Side-chain requirements for a minibinder against a bacterial zeta toxin domain

The site considered here, on a bacterial zeta toxin domain-containing protein, poses a problem of mixed chemistry. Its strands present aromatic and aliphatic side chains, while charged residues and backbone polar groups lie close by. A binder must cover the nonpolar surface without stripping water from polar groups for which it offers no partner.

The target sequence is: MDKKIIIIAGPNGAGKTSFARSFLPKEAQCLRFINADLIAAGLSPFAPEVAAIKAGRVMLEEIAACVRREESFAFETTLSGQGYLMHIQQWRAQGYLVSLYFLALPNVEAAIARVAERVRQGGHNIPEPVIRRRFIAGLRNFEQHYKAEVDAWAKYDNTGDTPVLLEWGENL

The starting binder is a helical protein of 68 residues: QKEFDFFSFVDAIHRLKRLVKRRKGSAKSRKLARLIPKFIKEYRKLRKKGDQKKLQKLYKKVLKALKQ

All structures, and all gains, losses and neutral effects, are computational estimates rather than measurements. In the starting model, the binder's first helix lies across the target's strands, and its second helix meets the target's C-terminal residues Trp168, Glu170 and Leu172. Each design applies one or more swaps to the parent sequence, meaning the best design so far, and is compared with it.

(1) Ser8Asp + His14Arg + Arg18Lys + Arg47Lys leaves predicted affinity greatly diminished versus the parent sequence. In the parent, binder His14 hydrogen-bonds to the backbone of target Gly95, and binder Arg18 and Arg47 form salt bridges with target Asp2 and Glu170, respectively. The variant cannot be placed reliably on the target, so its contacts offer no explanation.

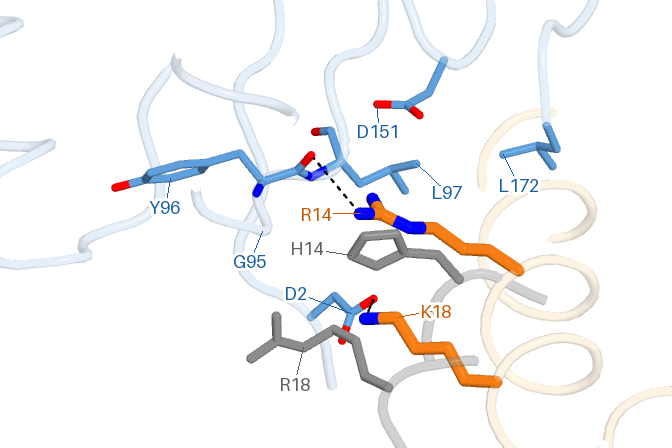
His14Arg and Arg18Lys near target Asp2, Gly95 and Leu97, with old side chains in gray, new ones in orange and target residues in blue. Only one of the repeated predictions is pictured each time, with dashes for its possible hydrogen bonds; only those that persist from model to model count as bonds in the text.

(2) Taken together, the swaps Phe7Gln + Phe9Tyr + Arg15Val + Arg47Pro are expected to bind the target far less tightly than the parent sequence. No dependable binding geometry emerges. Plausibly, glutamine cannot replace the packing of binder Phe7 against target Ser99, Tyr101 and Ala152 through Ala154, and proline may distort the second helix, but neither effect is isolated.

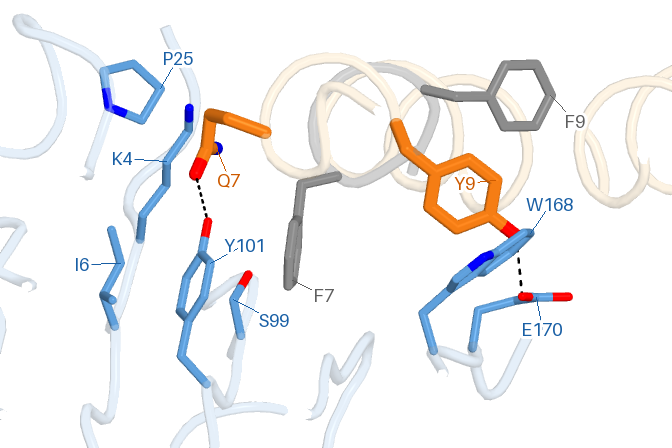
Phe7Gln and Phe9Tyr, shown with target Ser99, Tyr101, Trp168 and Glu170.

(3) The His14Arg variant's modelled binding underperforms that of the parent sequence. Arginine keeps the contacts with target Gly95 and Leu97, adding a backbone hydrogen bond to Tyr96 and a salt bridge to Asp151. However, it approaches the like charge of target Arg92, while binder Tyr43 loses target Leu172 and binder Arg47 loses its salt bridge. These costs may outweigh the new bonds in this setting.

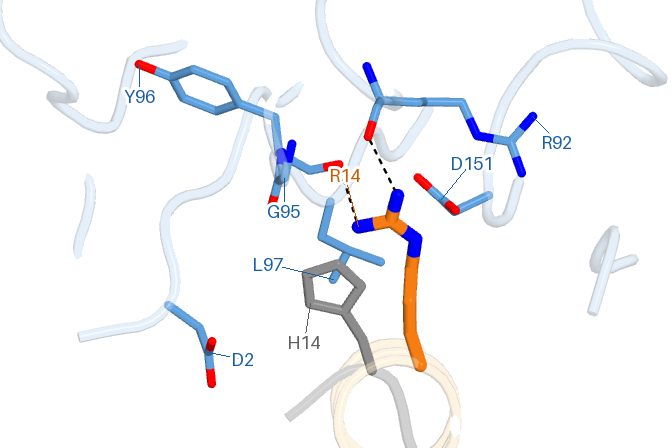
His14Arg among target Arg92, Gly95, Tyr96, Leu97 and Asp151.

(4) For Phe6Val, computed binding shows a large gain over the parent sequence. Phenylalanine at this first-helix position rests on target Trp168, whereas valine meets both Trp168 and Glu170. Binder Phe4, Tyr43 and Leu55 now also reach the tryptophan, suggesting that a compact side chain lets the binder close around its broad ring. The gain comes despite the loss of the binder's His14 hydrogen bond and Arg47 salt bridge. This design becomes the parent sequence.

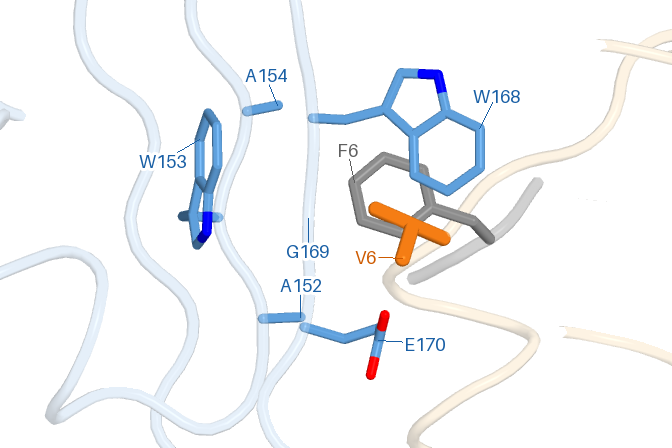
Phe6Val beside target Ala152, Trp168 and Glu170.

(5) Introduced into the parent sequence, Val6His + Arg15Lys + Arg18Lys + Arg47Lys is predicted to loosen binding. Histidine keeps target Trp168 but not Glu170, and binder Phe4 leaves the tryptophan. Binder Lys15 lacks the arginine's salt bridge to target Asp2, although Lys18 keeps its own. Renewed bulk at binder position 6 may contribute, but the other swaps confound that reading.

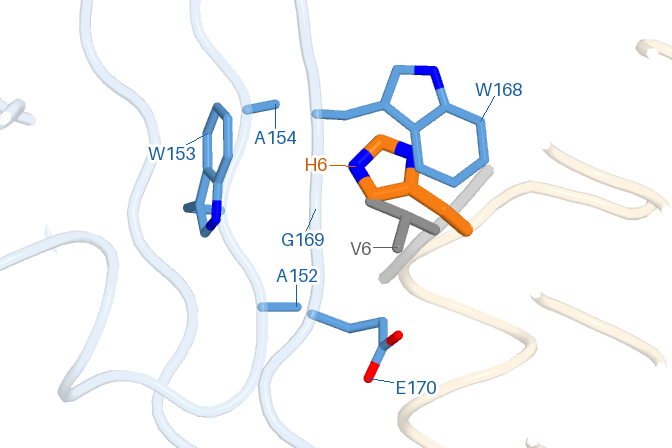
Val6His beside target Ala152, Trp168 and Glu170.

(6) With Val6Ile + Phe7Tyr + Asp11Leu + Tyr43Phe, predicted affinity is diminished versus the parent sequence. Binder Tyr7 abandons target Tyr101 and Ala152 through Ala154 for a patch that includes target Glu27 and Ala28, perhaps because its hydroxyl fits the original site poorly. Binder Leu11 cannot keep the salt bridge to target Lys4, and binder Phe43 lacks the hydroxyl for bonding to target Glu170. Any of these changes could matter.

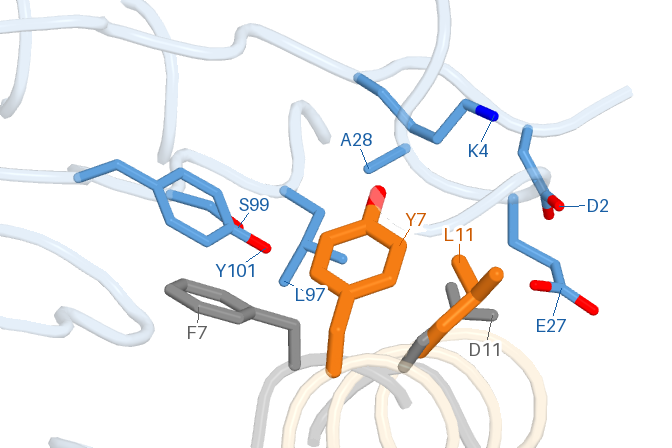
Phe7Tyr and Asp11Leu with target Lys4, Glu27, Leu97 and Tyr101.

(7) The Val10Met + Arg15Ala + Arg18Lys + Arg47Gln variant is expected to bind far less tightly than the parent sequence. Binder Val10 sits among target Asp151, Ala152, Glu170 and Leu172, while methionine touches only Ala152 and Trp168. Binder Ala15 loses target Asp2, and binder Gln47 contacts target Leu165 instead of Trp168. The whole binder shifts, which suggests that the combined swaps disturb its alignment on the strands.

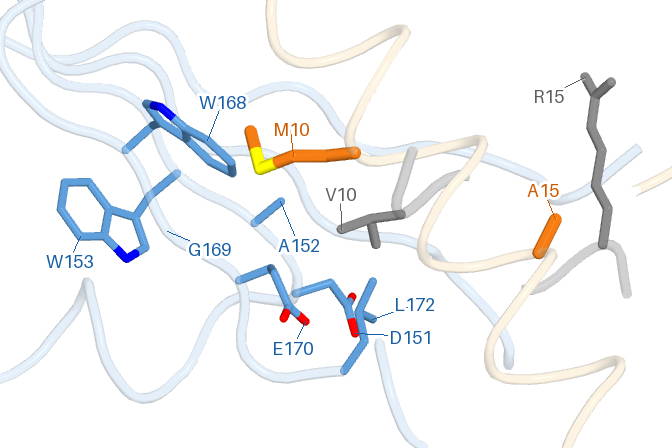
Val10Met and Arg15Ala with target Asp151, Ala152, Trp168 and Leu172.

(8) The Lys53Ala variant's computed binding parallels that of the parent sequence. Neither side chain at this third-helix position makes a lasting contact with the target, which probably explains why removing the charge matters so little. The swap is not carried forward.

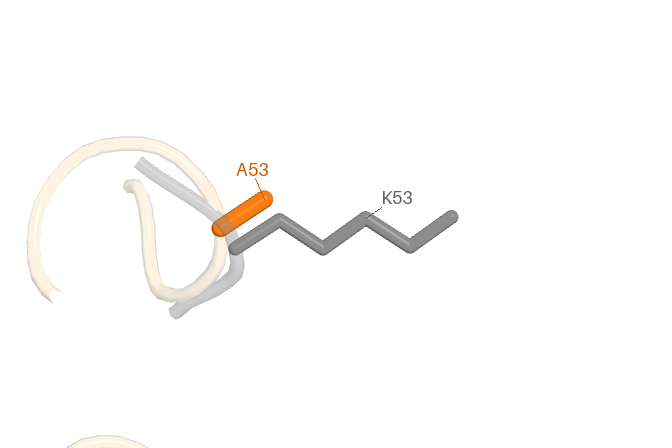
Lys53Ala, with no target residue near enough to be drawn.

(9) When binding is modelled for Phe7Val + Phe9Arg + Arg47Met + Leu55Ile, the result is a large loss relative to the parent sequence. All four original residues touch the target: binder Phe7 covers the strands, Phe9 meets target Leu172, and binder Arg47 and Leu55 meet target Trp168. Lost packing is a reasonable guess, but the variant yields no trustworthy complex in which to check it.

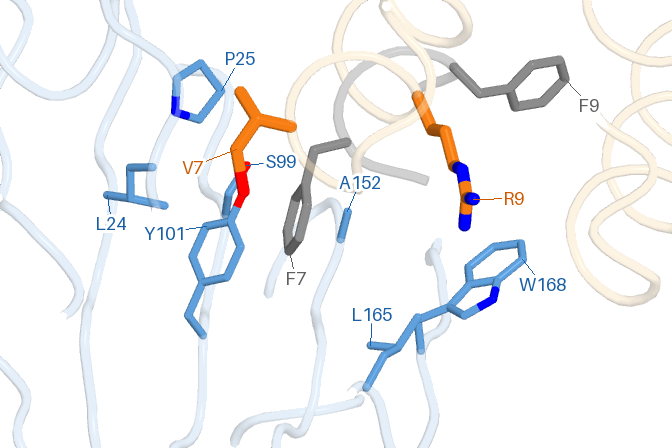
Phe7Val and Phe9Arg with target Ser99, Tyr101, Ala152 and Trp168.

(10) Built into the parent sequence, Asp11Pro + His14Gln + Arg44Glu + Arg47Lys greatly loosens predicted binding. Again the binder's placement is too uncertain to interpret. Proline removes the carboxylate that pairs with target Lys4 and may break the first helix, while binder Glu44 could bring negative charge toward the target's acidic C-terminal end. Both remain conjectures.

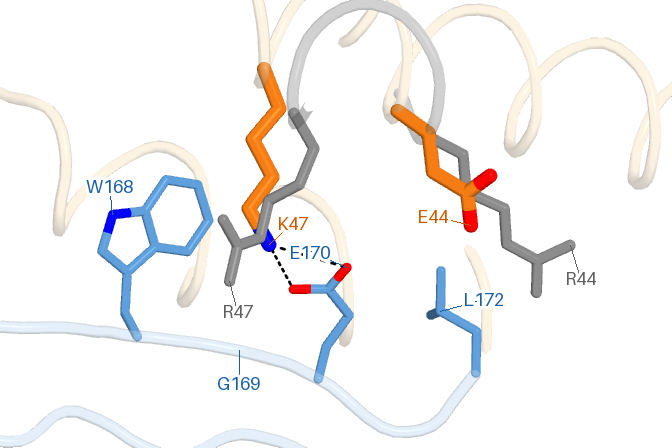
Arg47Lys and Arg44Glu near target Trp168, Glu170 and Leu172.

(11) With Asp11Glu + His14Arg + Arg23Glu + Arg47Lys, predicted affinity is improved over the parent sequence. Binder Glu11 keeps the salt bridge to target Lys4, and binder Lys47 trades a backbone hydrogen bond to target Trp168 for a salt bridge to Glu170. Binder Arg14 bonds to the backbone of target Gly95 and Tyr96, without the approach to target Arg92 seen in design 3. Binder Glu23 makes no persistent contact. Better polar pairing may explain the gain, though no single swap can claim it. All four enter the parent sequence.

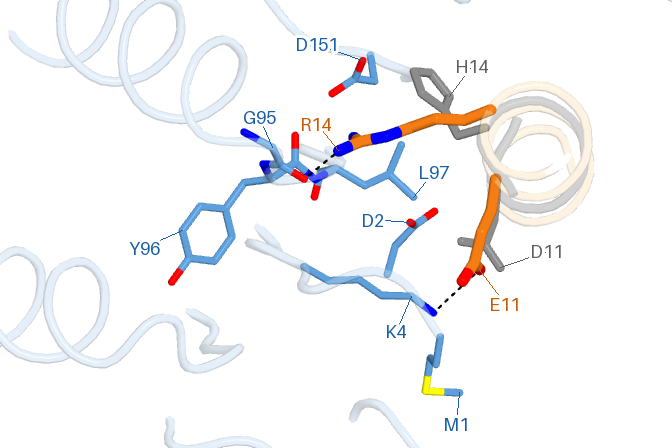
Asp11Glu and His14Arg with target Asp2, Lys4, Gly95, Tyr96 and Leu97.

(12) Taken alone, Val10Arg is expected to give weaker binding than the parent sequence. Arginine gains a salt bridge to target Asp151 and backbone hydrogen bonds to Asp151 and Asn171, but gives up valine's contact with target Glu170 and nears target Arg92. Repulsion and the cost of partly burying a charge may exceed what the added bonds return.

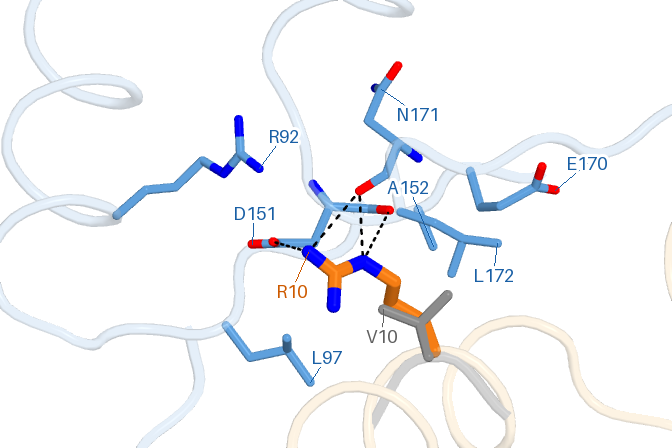
Val10Arg among target Arg92, Asp151, Asn171 and Leu172.

(13) In modelled binding, Phe7Pro + Glu11Asp + Arg14His + Arg18Lys falls far short of the parent sequence. Proline touches the same target residues as binder Phe7, but presumably covers them less fully and strains the helix. Binder His14 lacks arginine's backbone hydrogen bonds, and binder Lys18 bonds to the backbone of target Met1 instead of pairing with Asp2. The loss cannot be apportioned among the swaps.

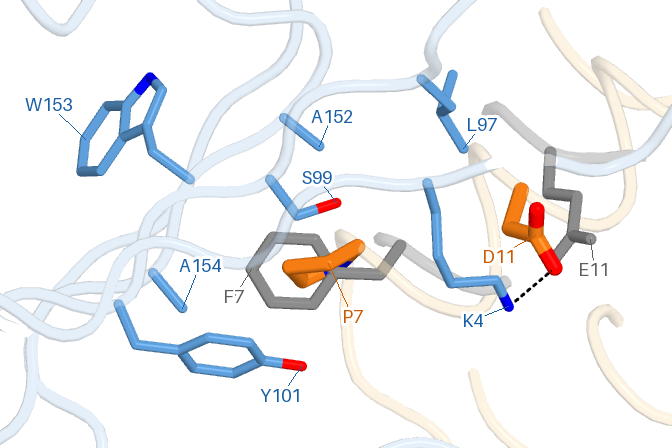
Phe7Pro and Glu11Asp with target Lys4, Ser99, Tyr101 and Trp153.

(14) For Arg15Lys + Lys17Trp + Arg18Asn + Ile40Phe, the computed result is a large loss of binding relative to the parent sequence. Neutral Asn18 on the binder forfeits the salt bridge to target Asp2, and binder Trp17 finds no stable partner. Binder Phe40 touches target Leu172 as isoleucine does, but binder Tyr43 loses that contact. The missing charge pair and crowding near the leucine are both possible causes.

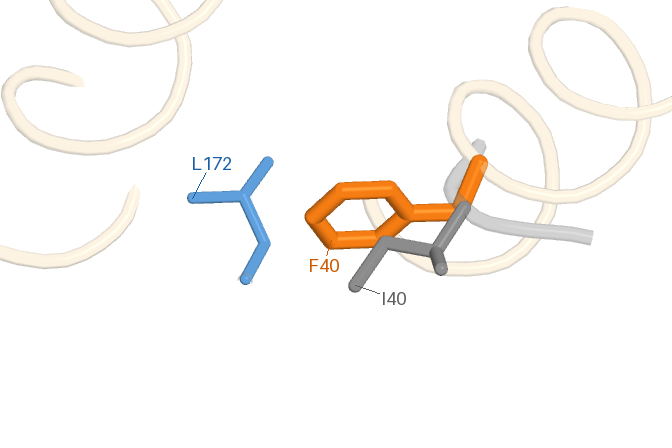
Ile40Phe next to target Leu172.

(15) Placed in the parent sequence, Val6Gln is predicted to loosen binding. Glutamine stays against target Trp168 and adds a hydrogen bond to the backbone of Trp153, but loses target Ala152, and binder Tyr43 no longer hydrogen-bonds to target Trp168. Together with design 4, this single swap suggests that the position suits a small nonpolar side chain.

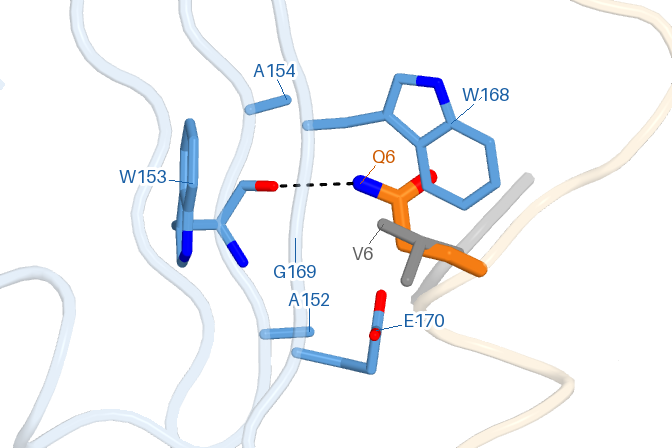
Val6Gln beside target Ala152, Trp153 and Trp168.

(16) With Arg14His + Arg18Lys + Ser26Thr + Leu32Ile, the predicted affinity of the parent sequence is retained. Binder His14 keeps only the contact with target Leu97, binder Lys18 still pairs with target Asp2, and the other two positions have no regular target contact. The backbone hydrogen bonds of binder Arg14 therefore appear dispensable here, a caution against crediting them for design 11. The parent sequence is unchanged.

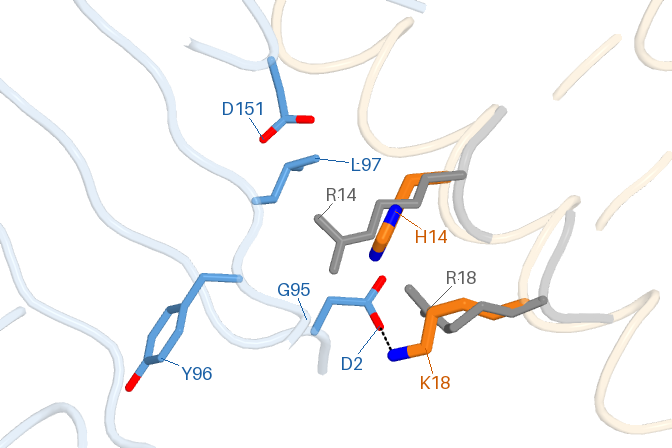
Arg14His and Arg18Lys near target Asp2, Gly95, Tyr96 and Leu97.

(17) Taken alone, the Arg18Lys variant is expected to bind about as tightly as the parent sequence. Both side chains form a salt bridge with target Asp2, so positive charge seems to matter more than the group that carries it. The parent keeps arginine.

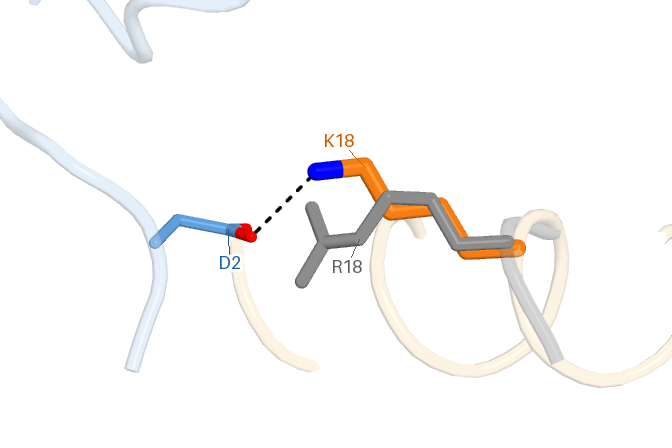
Arg18Lys opposite target Asp2.

(18) The Tyr43Arg variant's predicted binding underperforms that of the parent sequence. On the second helix, tyrosine hydrogen-bonds to target Trp168 and Glu170 and lies against Leu172. Arginine forms a salt bridge with target Glu170 but loses Leu172, while binder Val6 and Val10 both lose target Ala152. The ring may support a snug fit that a flexible cation cannot maintain.

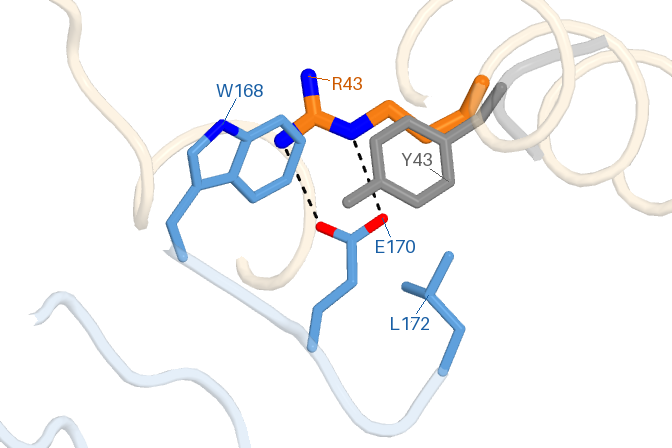
Tyr43Arg with target Trp168, Glu170 and Leu172.

(19) When binding is computed for Gln52Ile, the result is parity with the parent sequence. Glutamine on the third helix only grazes target Trp168, whereas isoleucine rests against it. Binder Glu3 also gains contact with target Leu165, and binder Arg14 loses its packing against target Gly95. The contacts do not explain why the additions bring no benefit, and the swap is not kept.

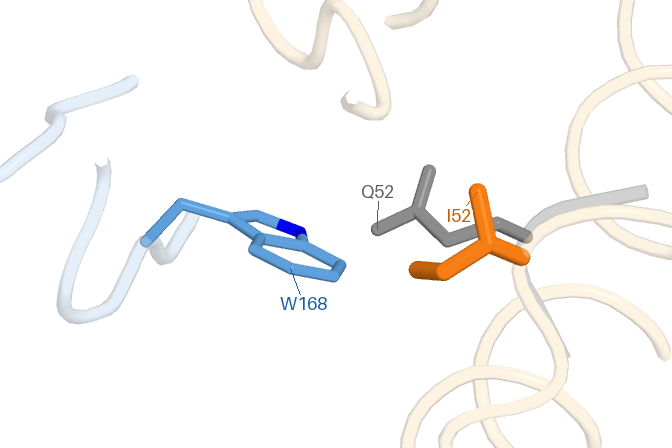
Gln52Ile next to target Trp168.

The best design overall is design 11, which carries Phe6Val + Asp11Glu + His14Arg + Arg23Glu + Arg47Lys. It is predicted to bind far better than the starting binder, and its interface is modelled with confidence.

Its sequence is: QKEFDVFSFVEAIRRLKRLVKREKGSAKSRKLARLIPKFIKEYRKLKKKGDQKKLQKLYKKVLKALKQ

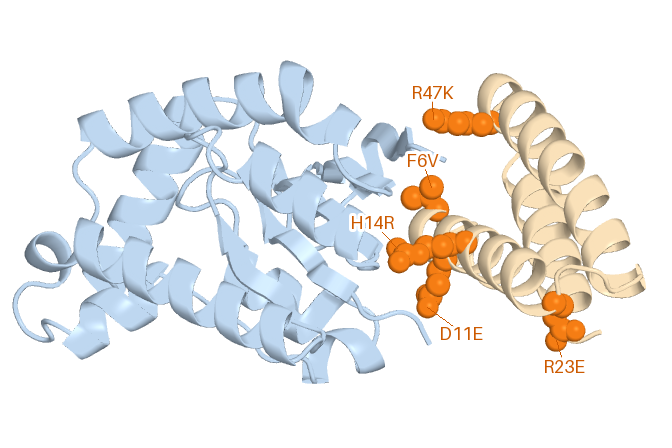
The whole final complex, with the target in pale blue, the binder in pale orange and the side chains that differ from the start as orange spheres.

The predictions favor a closely fitted nonpolar core on the binder's first helix. Binder position 6 does best with compact valine, which appears to let binder Phe4, Tyr43 and Leu55 gather around target Trp168. Valine is also preferred to arginine at binder position 10, between target Ala152 and Leu172. Binder Phe7 covers the strands around target Tyr101 and Trp153, and every design that replaces it fares worse, although always with other swaps present. On the second helix, binder Tyr43 supplies both a ring and a hydroxyl to the target's C-terminal segment, where binder Ile13 and Ile40 also meet target Leu172.

Around this core, the favored design pairs charges: binder Glu11 with target Lys4, binder Lys47 with target Glu170, and arginine or an equally acceptable lysine at binder position 18 with target Asp2. Binder position 14 accepts histidine or arginine, depending on the surrounding sequence. The predictions disfavor bulky or polar side chains at binder position 6, positive charge close to target Arg92 and, on the evidence of combined swaps only, proline in the contacting helices. At this site, an added hydrogen bond or salt bridge is not expected to compensate for disturbed packing in the core.